Interviewer: The target is dihydrofolate reductase from Fusobacterium: MKRPEVNIIVCVAKNNLIGDKTPTGNGLLWHSKEELAYYKEKTVGNVVIFGKNTAKYVPIELMKKNRDVIVISSKDNFDEIIDKYKNTDKKIFICGGATVYKAYLEKYPVDNIYISKLKPHVEVSIPSNPLYFPKVEDFGYTVFETKEYQDFIAYTYKKKR

The starting design is an 85-residue minibinder: QFSEEVVEALAAFMRARAEFFRARDRGDDDDADEAYAAAQRAGSRLLDALEENLGDDDDAIEDIFYRANPRYFGGSEDDVEEVLQ

Predicted starting complex, target first:
Amino acid sequence: MKRPEVNIIVCVAKNNLIGDKTPTGNGLLWHSKEELAYYKEKTVGNVVIFGKNTAKYVPIELMKKNRDVIVISSKDNFDEIIDKYKNTDKKIFICGGATVYKAYLEKYPVDNIYISKLKPHVEVSIPSNPLYFPKVEDFGYTVFETKEYQDFIAYTYKKKR
Amino acid sequence: QFSEEVVEALAAFMRARAEFFRARDRGDDDDADEAYAAAQRAGSRLLDALEENLGDDDDAIEDIFYRANPRYFGGSEDDVEEVLQ
């Protein structure tokens, strides 16, 4: 019996800023076609998981064209989701928001954490009620791979040994 | 170039999104839930119309959804024209 690879994927601005608790538009404080393409490359054909507050701002209908979309609260039973995708080739990507990221970092050993760190030239809107991504090193993850793009630097974190 | 179906669905999507943000900002959870459901229905209608017009050009469809999403669009003829250019 094969369990799916479980990943976190996130884009952060300066100081690990990820969003606004009271968003405008699609819930992002920035726009990068290049980072969106990277996100799509990782997630298409796979499973994406959103917290229910974040799900209200993202284009769920569009994502469902080529991804399995699951909307959860941070206290839902993640093991049931894992069981649903056992013996499939699909990977699971936890896509936020802030509460969901923290809950899974604390309770579940994630295979990869993909962090896109925006470069300073990418314009970032000022949040009214900012949300931040945790420092993954505090949970035992270290940088495994780095790749530079025009708008961002892509980091892959894995658990130590 | 775009069908009347696309124009109408895009306007409906923008209106529903605008109503969602207004209800959220008022703290009216019932109105916000209703507007969110309306936005989901209009988004599905828009997606179907765009697929009929553009086929499987997923990049073009996605671009229109992204450009239509800002809260400041209310679904006017000018708003629709701006997004579809």

How does it sit on the target?

Designer: All structures and outcomes here are predicted rather than measured, and real binding may differ. The binder's first helix lies against the target loop around G25 and nearby Y57. Its second reaches target K56, L62 and K65. Its third touches target H31 and L62 and forms salt bridges with target K33, K40 and K65.

Interviewer: What does F to S at position 20 of the binder do?

Designer: F20, in the first helix, rests against target Y57. The mutant ranks worse than its parent, the starting design. It has no reliable pose, but serine probably cannot replace the contact between aromatic rings.

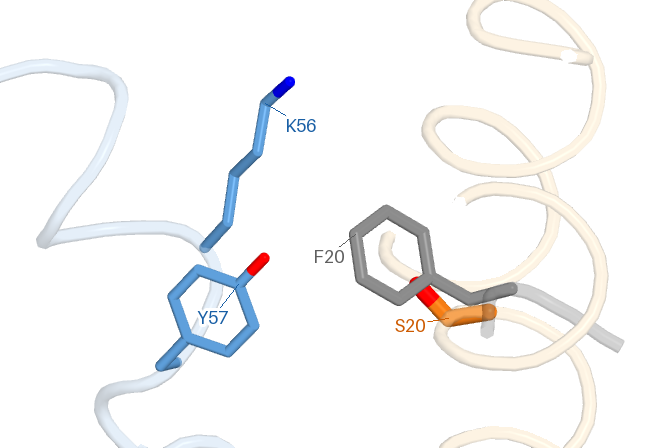
F to S at position 20 near target K56 and Y57, with the old side chain gray, the new one orange and target residues blue. These views use one predicted model apiece and draw its polar contacts as dashes; the text goes by what most predictions agree on, which may be fewer bonds.

Interviewer: And R to N at position 17, Y to N at 66 and N to Q at 69?

Designer: R17 hydrogen-bonds to the target's G25 backbone, Y66 touches target H31, and N69 grazes target G25 and N26. Predicted binding is weaker. The pose is uncertain, and no single substitution can be blamed.

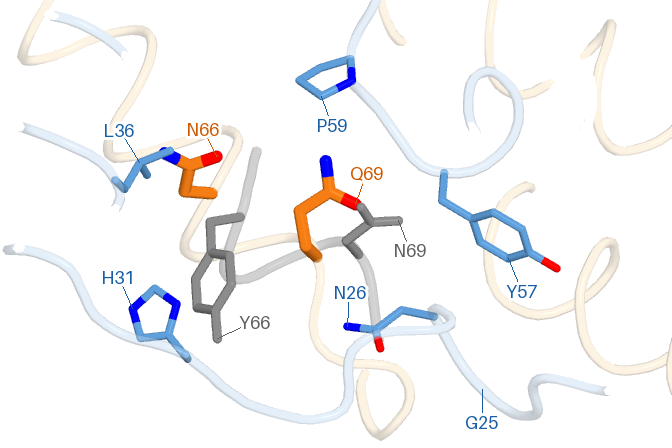
Y to N at position 66 and N to Q at 69, near target G25, N26 and H31.

Interviewer: What about L to A at position 47, F to V at 65 and R to I at 71?

Designer: L47 and F65 both contact target L62, L47 also meets target K65, and R71 skims target T24 and G25. The combination is predicted to destabilize the complex. No dependable pose emerges, though smaller side chains may leave that leucine poorly covered.

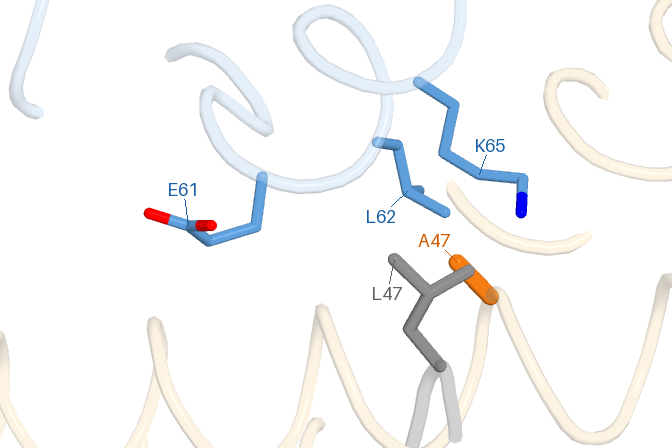
L to A at position 47, near target E61, L62 and K65.

Interviewer: Take R to K at position 24, Q to I at 40 and E to I at 62.

Designer: R24 hydrogen-bonds to target Y57 and the P23 backbone, Q40 grazes target E61, and E62 pairs with target K40. The modelled interaction gets weaker. New contacts are unclear, but isoleucine cannot form a salt bridge, and lysine offers fewer hydrogen bonds than arginine.

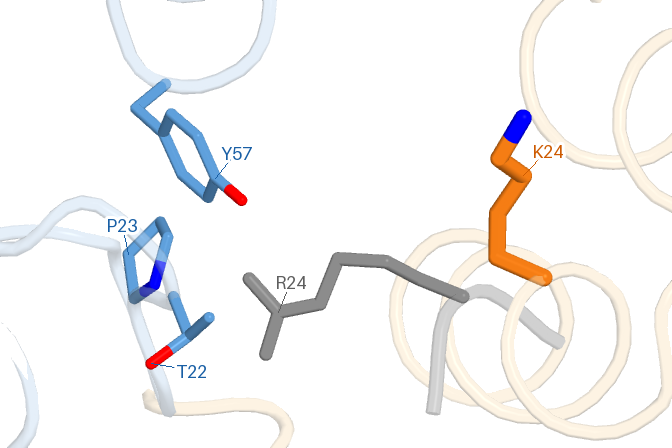
R to K at position 24, near target T22, P23 and Y57.

Interviewer: And G to N at position 43, I to F at 61 and R to Q at 71?

Designer: G43 has no consistent target contact, I61 brushes target L62 and K65, and R71 brushes the target loop. This mutant ranks worse. It cannot be placed reliably, and those faint contacts do not explain the result.

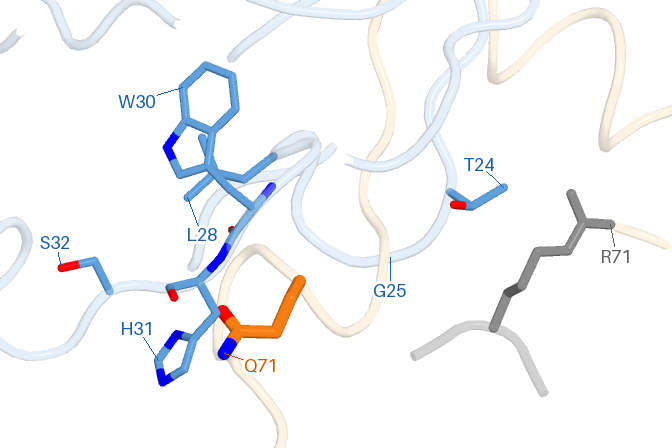
R to Q at position 71, overlaid on the parent's pose near target T24, G25 and H31.

Interviewer: How about F to M at position 20, I to M at 61 and Y to G at 66?

Designer: F20 meets target Y57, I61 grazes target L62 and K65, and Y66 meets target H31. The set is predicted to impair binding. The geometry is unresolved, but losing both rings is a plausible cause, and glycine may also loosen the third helix.

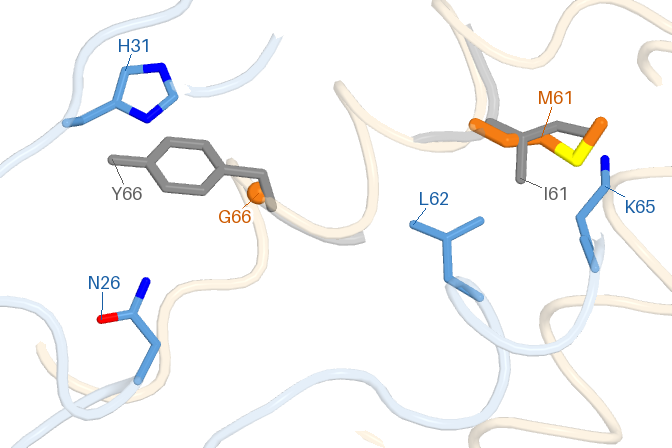
Y to G at position 66 and I to M at 61, near target H31, L62 and K65.

Interviewer: What of R to V at position 17, I to L at 61 and Y to N at 66?

Designer: R17 bonds to the target's G25 backbone, I61 lightly meets target L62 and K65, and Y66 leans on target H31. Predicted binding weakens, with no clear pose. Every mutant replacing Y66 so far fares worse, but each carries other substitutions too.

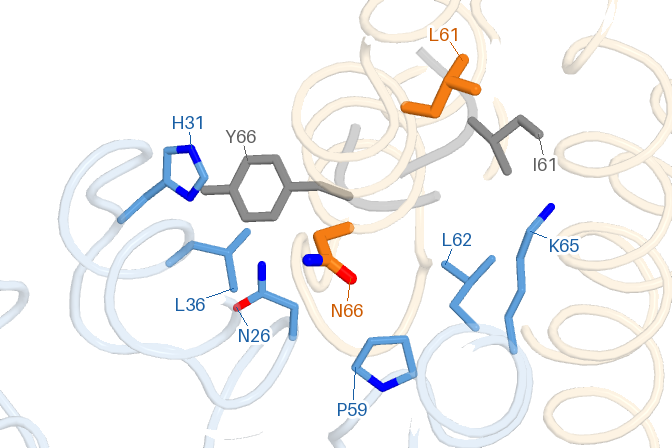
Y to N at position 66 and I to L at 61, near target H31, L36 and L62.

Interviewer: And R to V at position 17, F to L at 21 and I to V at 61?

Designer: Alongside those R17 and I61 contacts, F21 lies against target T24, G25 and Y57. The mutant ranks worse. Its placement is uncertain, though the first helix may lose some hold on the target loop.

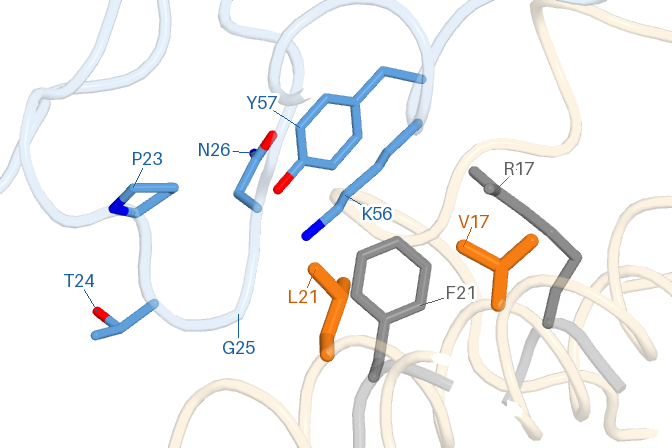
F to L at position 21 and R to V at 17, near target T24, G25 and Y57.

Interviewer: What does E to K at position 51 do alone?

Designer: E51, in the second helix, forms a salt bridge with target K65. Reversing its charge is predicted to destabilize the complex. There is no trustworthy pose, but repulsion between the lysines is a reasonable inference.

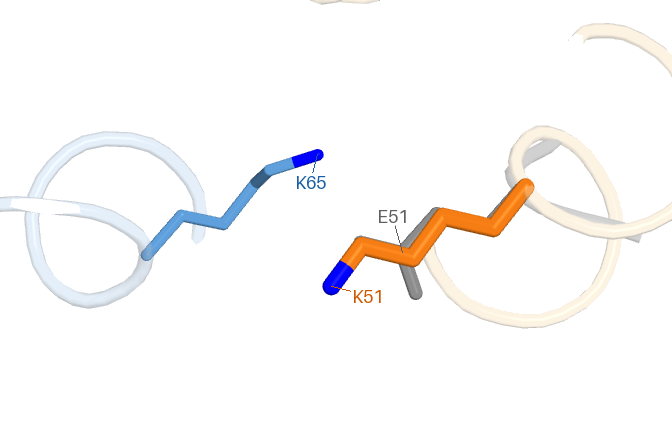
E to K at position 51, overlaid on the parent's pose beside target K65.

Interviewer: And F to V at position 20?

Designer: This replaces the ring beside target Y57, and the modelled interaction gets weaker, leaving the pose unsettled. Since serine and valine both fall short, the position probably needs size or aromatic shape beyond hydrophobicity alone.

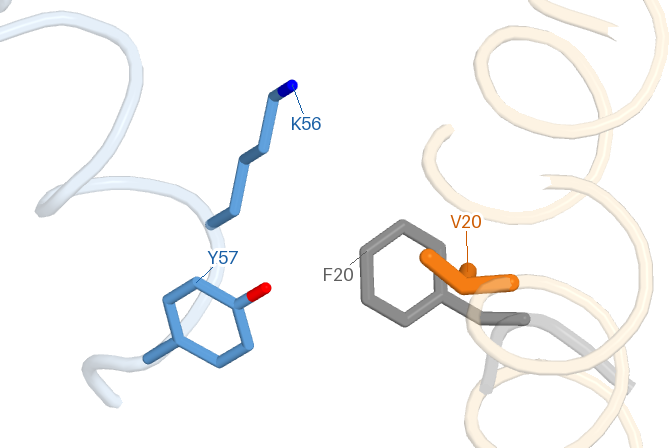
F to V at position 20, near target K56 and Y57.

Interviewer: Consider Y to E at position 36, D to R at 58 and D to Y at 59.

Designer: Y36 rests on target K56, while D58 and D59 pair with target K65 and K40, respectively. Predicted binding is weaker. The new arrangement is unknown, but removing acids and adding arginine near those lysines may contribute.

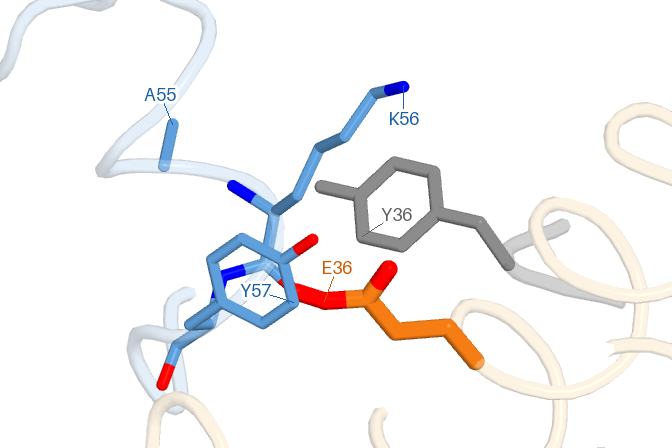
Y to E at position 36, near target A55, K56 and Y57.

Interviewer: What about P to N at position 70?

Designer: P70, in the third helix, only grazes target G25. The mutant ranks far better and becomes the parent. N70 makes a backbone hydrogen bond to target N26. Proline lacks an amide hydrogen and restricts the backbone, so its removal may matter more than asparagine's side chain.

Other contacts shift too. Binder F21 moves from target T24 and G25 to N26, while binder R24 gains contact with target T24 and a hydrogen bond to the G25 backbone. Binder D59 loses its salt bridge with target K40.

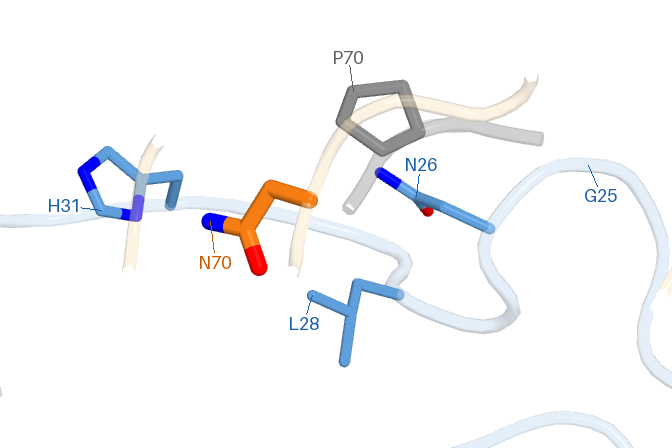
P to N at position 70, near target G25, N26, L28 and H31.

Interviewer: On that parent, what about R to Q at position 24, E to A at 51 and E to F at 62?

Designer: R24 hydrogen-bonds to target Y57 and the P23 and G25 backbones, while E51 and E62 pair with target K65 and K40. Predicted binding is far weaker. No reliable pose remains, possibly because so many polar anchors go at once.

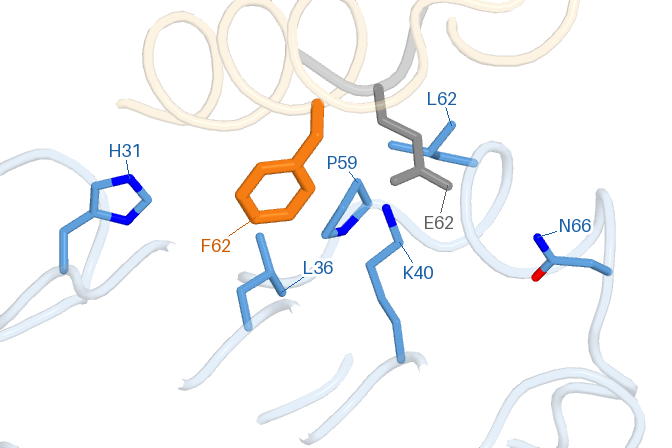
E to F at position 62, near target L36, K40 and L62.

Interviewer: And E to D at position 62?

Designer: E62 lies against target L62 and K40, forming a salt bridge with the lysine. Shortening it is predicted to improve binding, and D62 is carried forward. It keeps the bridge and the leucine contact but no longer lies along the lysine. Aspartate may hold the same charge in place with less flexibility.

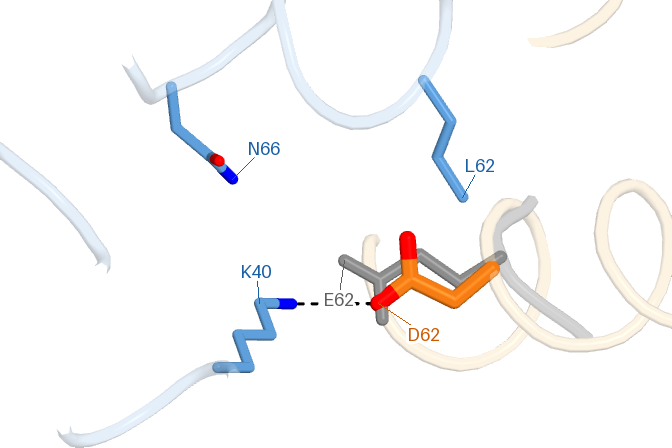
E to D at position 62, near target K40, L62 and N66.

Interviewer: How about S to R at position 44, L to V at 47 and N to F at 69?

Designer: S44 skims target E61, and L47 contacts target L62 and K65. In this parent, N69 hydrogen-bonds to the target's Y57 backbone and touches its P59. The modelled interaction gets stronger, making this the new parent.

R44 forms a salt bridge with target E61, though it sits near the like charge of target K64. V47 keeps leucine's partners, and F69 spreads over target Y57, V58 and P59. Binder F21 loses contact with target Y57, and binder E51 loses its salt bridge. The new charge pair and ring contacts probably outweigh those costs, but their contributions cannot be separated.

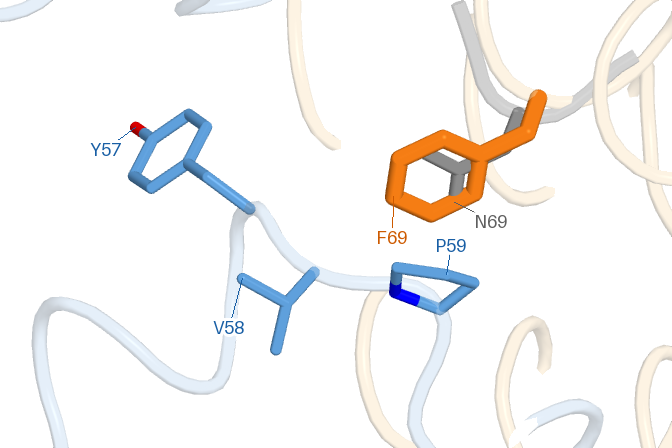
N to F at position 69, near target Y57, V58 and P59.

Interviewer: And Y to Q at position 72?

Designer: Y72, in a binder loop, touches target G25. Predicted binding is about the same, so the parent stays. Glutamine keeps the contact, suggesting that it does not need a ring.

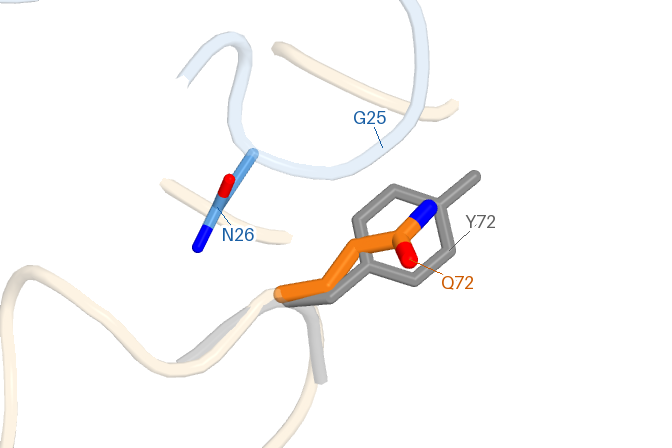
Y to Q at position 72, near target G25 and N26.

Interviewer: Which design is best overall?

Designer: The one combining S to R at position 44, L to V at 47, E to D at 62, N to F at 69 and P to N at 70. It ranks far better than the start and has a confidently predicted interface: QFSEEVVEALAAFMRARAEFFRARDRGDDDDADEAYAAAQRAGRRLVDALEENLGDDDDAIDDIFYRAFNRYFGGSEDDVEEVLQ

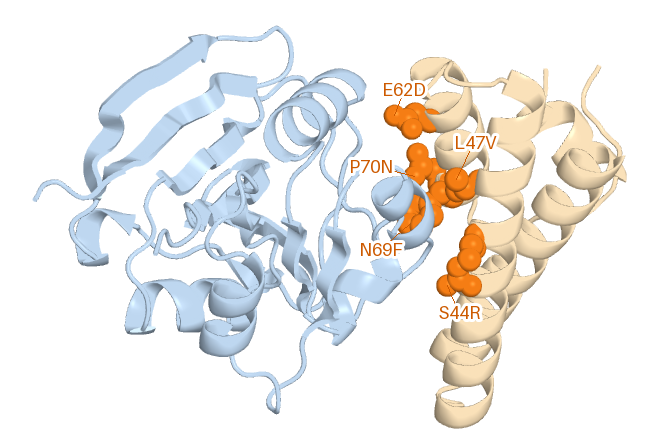
The final complex, with the target pale blue, the binder pale orange and side chains that differ from the start as orange spheres.

Interviewer: What does this target want from a binder?

Designer: The predictions favor hydrogen bonds to the target's G25 and N26, from binder R24 and the backbone at position 70, where asparagine does far better than proline. They favor a ring at binder position 20 against target Y57. The best design also covers the nonpolar patch around target P59 and L62 with V47, F65, Y66 and F69, although none is tested alone.

Charges are best kept complementary, with a short acid at binder position 62 for target K40 and, less certainly, an acid at 58 for target K65 and arginine at 44 for target E61. The predictions argue against small side chains at binder position 20, lysine at 51, proline at 70, and removing several rings or polar anchors together.